# An antibody Fv against 8-oxo-dGTP diphosphatase: a review of the interface

A protein surface rich in charged side chains is well served by water, and a binder that covers it has to replace the interactions it displaces. This site on 8-oxo-dGTP diphosphatase from Candidatus Roizmanbacteria poses that problem across helix, strand and loop, where acidic and basic residues lie among a few nonpolar ones.

Target sequence: MLDKYHIVLAVGAFIVDREKRLLIVKKSPQEKIDGGLWTIPGGKVDPNEPIIDALLRETLEEVNLKIKPVRWIGEDVFESSGYFYHAQHFLCKAYQCNVTLEKNLTDYHWLKKSEVEKFEFPVNIKKRILEIL

Starting Fv: VH: QVQLVQSGAEVKKPGASVKVSCKASGYTYYRPIMHWVRQAPGQGLEWMGYIFLTSDYAKYHQNFKDRVTMTRDTSISTAYMELSRLRSDDTAVYYCARQGLPDGYTDFFSYWGQGTTVTVSS VL: DIVMSQSPSSLSASVGDRVTITCKSSQSLLYDFIGKNALAWYQQKPGKSPKLLIYWADKLESGVPDRFSGSGSGTDFTLTISSLQPEDFATYYCQQSLTPVTFGQGTKLEIK

All structures here are computed, and every statement about binding rests on a prediction of the interface rather than a measurement. Binder residues carry H: or L: for the heavy or light chain, and residues without a prefix belong to the target. Numbering runs sequentially along each chain and follows no antibody scheme. Each variant is made from, and compared with, the best design so far, called the working design.

## CDR-H2 at the helix and the light chain at the loops

The variant H:Tyr57→Asp is predicted to bind more weakly, so the starting Fv remains the working design. In CDR-H2, the tyrosine lies against the target's helical residues Arg57 and Glu61. Aspartate gives up that packing and brings a negative charge close to Glu61. H:Phe52 and H:Ser55 pick up contacts with Glu61, but these apparently cannot offset the missing ring and the repulsion.

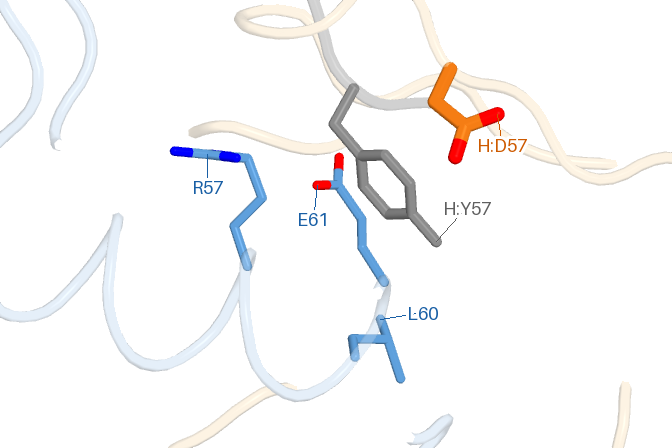
H:Tyr57→Asp, with the old side chain in gray, the new one in orange, and target residues Arg57, Leu60 and Glu61 in blue. Each close-up shows one of several predicted models, with close polar atoms joined by dashes; the text goes by what most predictions agree on, which may be fewer bonds.

With L:Phe33→Gln in CDR-L1, the Fv is predicted to bind more tightly, and this becomes the working design. Phenylalanine rests on Asp17, Arg18 and Ala94. Glutamine keeps those contacts and extends to Tyr95, Gln96 and Cys97. It also forms hydrogen bonds with Arg18 that involve the backbone of each residue, and its main chain bonds to that of Tyr95. A flexible polar residue probably suits these loops because they offer backbone groups with which a phenyl ring cannot pair.

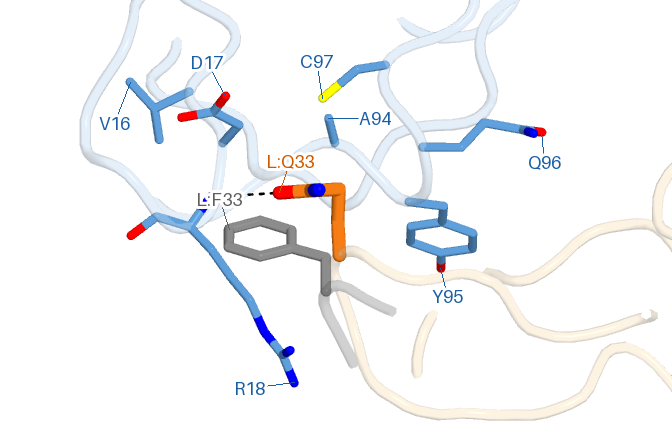
L:Phe33→Gln among target residues Asp17, Arg18 and Ala94 through Cys97.

Nearby, L:Tyr31→Lys is predicted to bind far more weakly and is dropped. The tyrosine hydrogen-bonds to Lys66 and lies against Tyr95 and Gln96. The lysine variant cannot be placed reliably on the target, so its contacts are unknown. Loss of the ring and a new positive charge near Lys66 are both plausible causes.

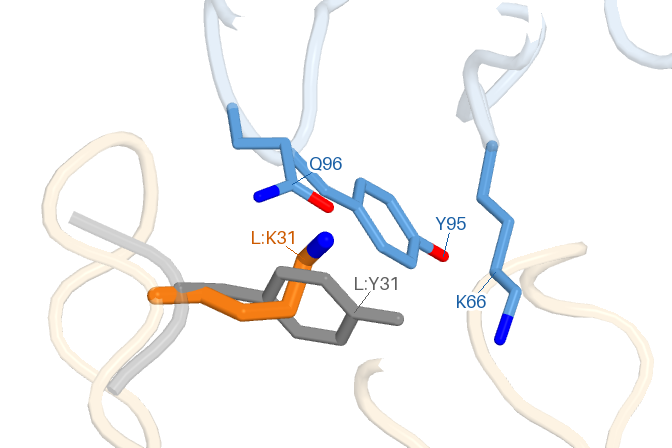
L:Tyr31→Lys, laid onto the working design's pose, with target residues Lys66, Tyr95 and Gln96.

In CDR-L3, L:Leu98→Ser leaves predicted binding about the same, and leucine stays. Either side chain only grazes Lys66 and Gln96, which may be why a change in both size and polarity matters so little.

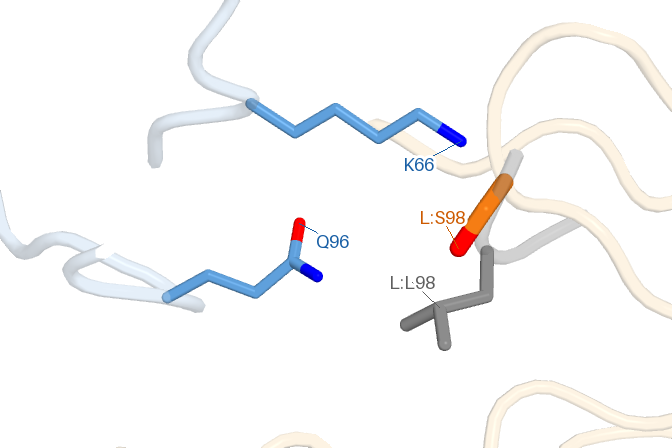
L:Leu98→Ser near target residues Lys66 and Gln96.

## CDR-H2 along the helix and its preceding loop

H:Tyr57→Phe is predicted to bind about as tightly as the working design and is not adopted. Phenylalanine covers Arg57 and Glu61 as tyrosine does. Elsewhere, Asp53 gains a salt bridge with H:Arg31 and loses its hydrogen bond with H:Thr54. Set beside the aspartate variant, this suggests that the ring is the useful part of H:Tyr57 and the hydroxyl is dispensable.

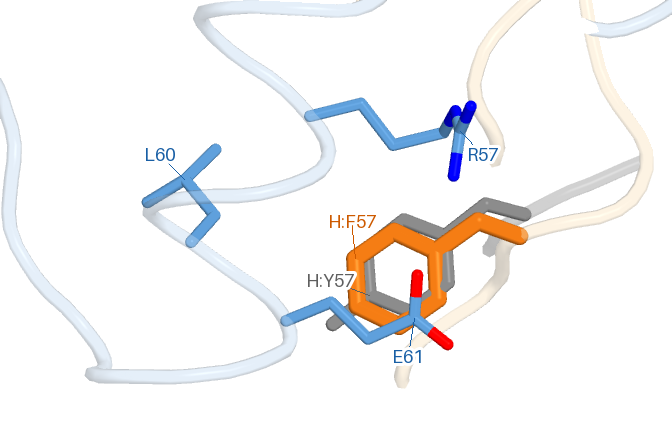
H:Tyr57→Phe beside target residues Arg57, Leu60 and Glu61.

Predicted binding holds level with H:Thr54→Ile, so threonine is retained. It sits against Glu49 and Pro50 and hydrogen-bonds to Asp53. Isoleucine, which has no hydroxyl, keeps only the Glu49 contact, while neighbouring H:Ser55 settles against Arg57. Either that new contact compensates, or the hydrogen bond is worth little in competition with water.

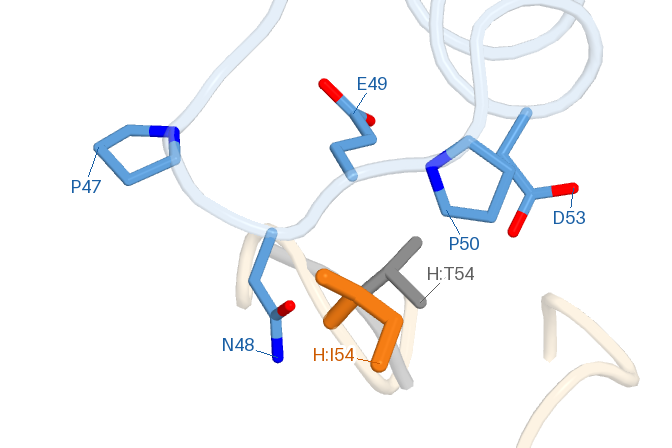
H:Thr54→Ile with target residues Glu49, Pro50 and Asp53.

## The first CDR of each chain

L:Tyr31→Ile gives an Fv that is predicted to bind far more weakly, and tyrosine stays. As with lysine, no dependable bound arrangement emerges to compare with tyrosine's contacts at Lys66, Tyr95 and Gln96. Isoleucine is uncharged, so repulsion cannot explain both results. The likelier common cause is the loss of a side chain that combines a flat packing surface with a hydrogen-bonding tip.

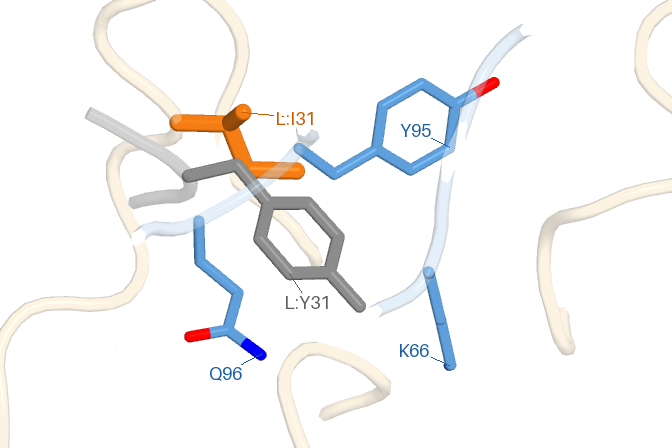
L:Tyr31→Ile with target residues Lys66, Tyr95 and Gln96.

Made together, H:Arg31→His and L:Gly35→Asp yield a variant predicted to bind more tightly, and both enter the working design. In CDR-H1, the arginine has no persistent target contact, and histidine only brushes Leu56. In CDR-L1, the glycine scarcely reaches Arg18, whereas aspartate forms a salt bridge with it. H:Thr54 also gains packing against Asp53. The salt bridge is a chemically attractive explanation, but neither substitution is tested alone, so the gain belongs to the pair.

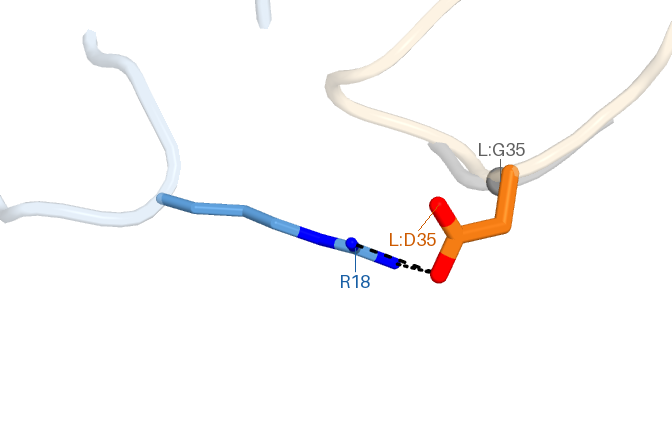
L:Gly35→Asp beside target residue Arg18.

## CDR-H3, CDR-H2 and the helical face

H:Asp103→Gly, in CDR-H3, makes no appreciable difference to predicted binding and is not carried forward. The aspartate has no consistent partner on the target, and glycine makes only glancing contact with Lys68 and Tyr95. An acid at this position seems to contribute little.

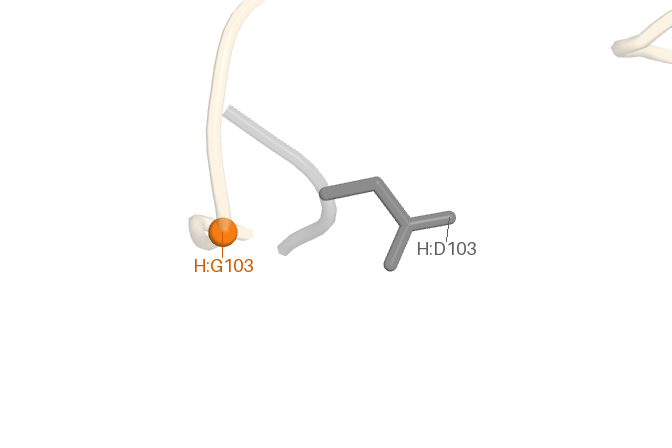
H:Asp103→Gly, with no target residue close enough to be drawn.

On the current working design, H:Tyr57→Phe again leaves predicted binding essentially unchanged, and tyrosine is kept. The ring still lies on Arg57 and Glu61 and now also meets Leu60, while H:Thr54 loses its packing against Asp53. Agreement between the two backgrounds strengthens the inference that the hydroxyl is optional.

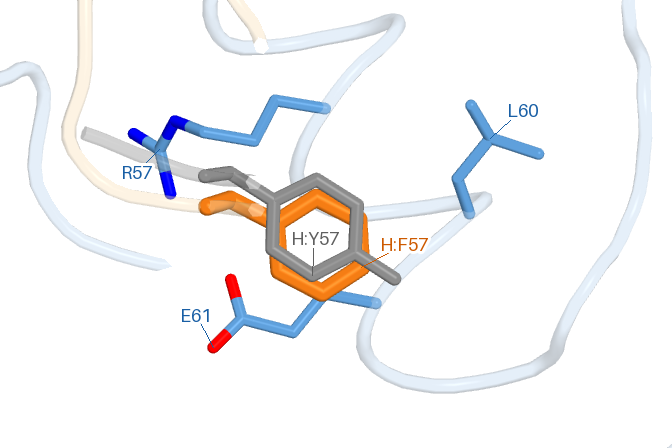
H:Tyr57→Phe with target residues Arg57, Leu60 and Glu61.

The CDR-H2 variant H:Phe52→Arg is predicted to bind far more weakly and is set aside. Phenylalanine spans Leu56, Arg57 and Leu60, where the leucines give the helix a nonpolar patch. Arginine retains contact only with Arg57, whose positive charge it now approaches with its own. H:Thr54 also loses its hold on Pro50 and Asp53. Repulsion and lost hydrophobic packing probably act together, and the disturbance appears to spread along the loop.

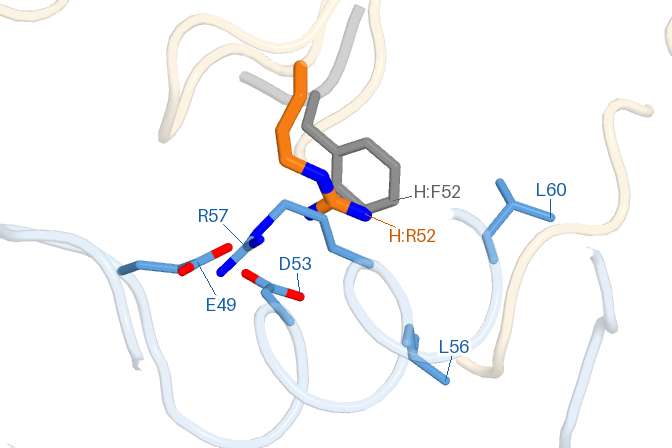
H:Phe52→Arg with target residues Asp53, Leu56, Arg57 and Leu60.

## CDR-H3 and CDR-L1 around the target's Tyr95

When H:Tyr105→Met is combined with L:Gln33→Ser, the Fv is predicted to bind far more weakly, and neither substitution is kept. H:Tyr105 contacts Leu56, Leu60, Lys66 and Tyr95, hydrogen-bonds to the backbone of Leu56, and bonds through its own backbone to Tyr95. Methionine preserves only the packing against Leu60 and Lys66. In the light chain, serine replaces glutamine's broad network with a hydrogen bond to the Ala94 backbone. The bond from L:Tyr31 to Lys66 and the salt bridge from L:Asp35 to Arg18 also disappear. Both substituted positions lose contacts, so the decline cannot be assigned to either alone.

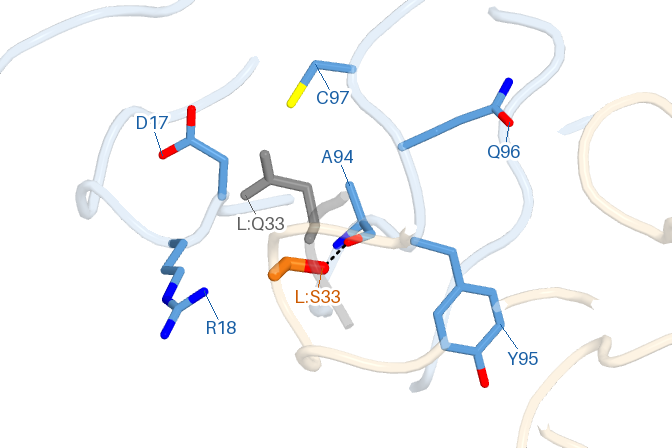
L:Gln33→Ser among target residues Asp17, Arg18 and Ala94 through Cys97.

## The margins of the heavy-chain footprint

H:Tyr50→Asp in CDR-H2 is predicted to bind about equally well, and the working design is unchanged. Tyrosine just skims Leu60, and aspartate makes no lasting contact. Unlike the ring at H:57, this one appears to have little packing to lose.

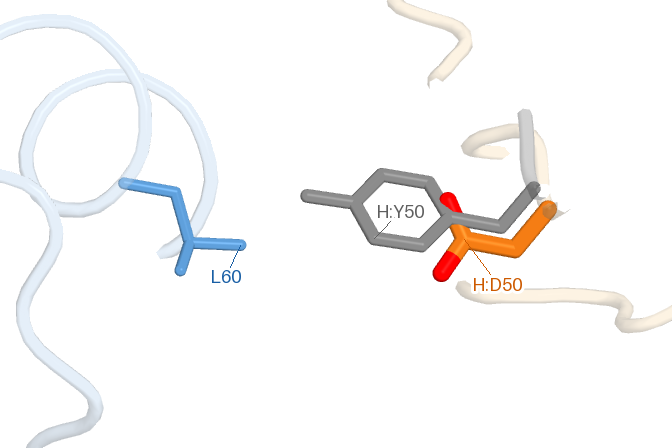
H:Tyr50→Asp near target residue Leu60.

In CDR-H3, H:Gly104→Asp is predicted to bind more tightly and joins the working design. Glycine has only a marginal contact with Tyr95, while the added carboxylate forms a salt bridge with Lys68 on a target strand. That pairing is the probable source of the gain. Removing the adjacent H:Asp103 has little effect, which suggests that the placement of an acid matters more than the loop's overall charge.

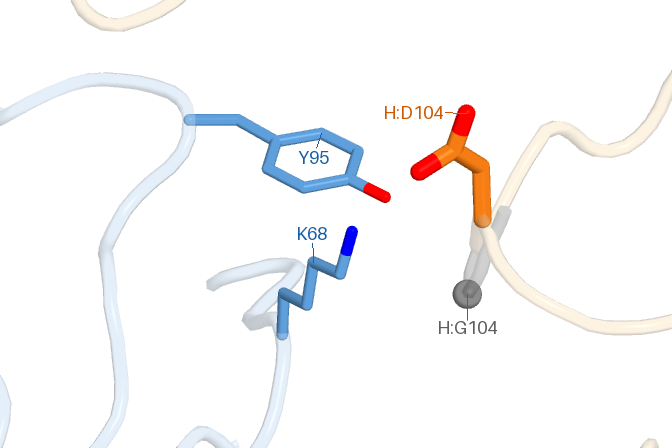
H:Gly104→Asp with target residues Lys68 and Tyr95.

With H:Thr54→Ala, predicted binding stays much the same, and threonine remains. Alanine gives up the packing against Pro50 and Asp53 and the hydrogen bond to Asp53, touching Glu49 instead. H:Tyr105 also loses its packing against Tyr95. The contacts alone do not explain why these losses cost so little, although the result agrees with the isoleucine variant.

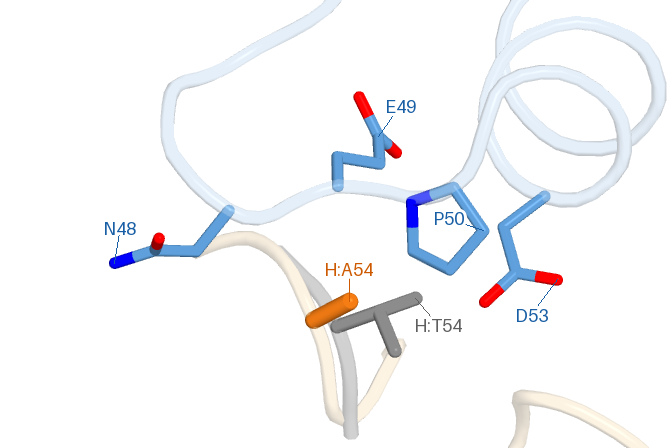
H:Thr54→Ala with target residues Asn48, Glu49, Pro50 and Asp53.

## The whole interface

The best design of the series carries L:Phe33→Gln, L:Gly35→Asp, H:Arg31→His and H:Gly104→Asp. It is predicted to bind far more tightly than the starting Fv, and its interface is modelled with confidence.

Final Fv: VH: QVQLVQSGAEVKKPGASVKVSCKASGYTYYHPIMHWVRQAPGQGLEWMGYIFLTSDYAKYHQNFKDRVTMTRDTSISTAYMELSRLRSDDTAVYYCARQGLPDDYTDFFSYWGQGTTVTVSS VL: DIVMSQSPSSLSASVGDRVTITCKSSQSLLYDQIDKNALAWYQQKPGKSPKLLIYWADKLESGVPDRFSGSGSGTDFTLTISSLQPEDFATYYCQQSLTPVTFGQGTKLEIK

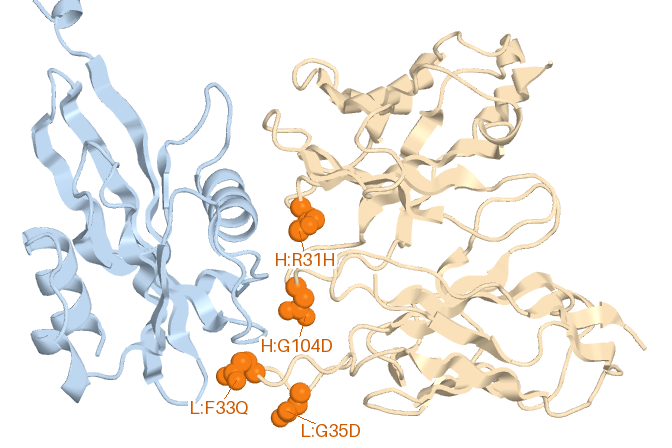
The final complex, with the target in pale blue, the binder in pale orange, and side chains that differ from the start as orange spheres.

On the target's helix, the predictions favor aromatic packing: phenylalanine at H:52 over Leu56, Arg57 and Leu60, and tyrosine or phenylalanine at H:57 over Arg57 and Glu61. At the loops, they favor tyrosine at L:31 against Lys66, Tyr95 and Gln96, and glutamine at L:33 for hydrogen bonding around Arg18 and Tyr95. H:Tyr105 links the two regions and looks worth preserving, though it is changed only as part of a pair.

Around these positions, the predictions favor acids placed to reach the target's basic residues. H:Asp104 at Lys68 has the most direct support. L:Asp35 at Arg18 is supported only together with H:His31, and H:Asp107 pairs with Lys66 but is never varied. H:50, H:54, H:103 and L:98 tolerate the substitutions tried. The changes to avoid, on these predictions, are those that trade a packed ring for a like charge beside Arg57 or Glu61, put a nonaromatic side chain at L:31, or strip the contacts of H:Tyr105 and L:Gln33 together.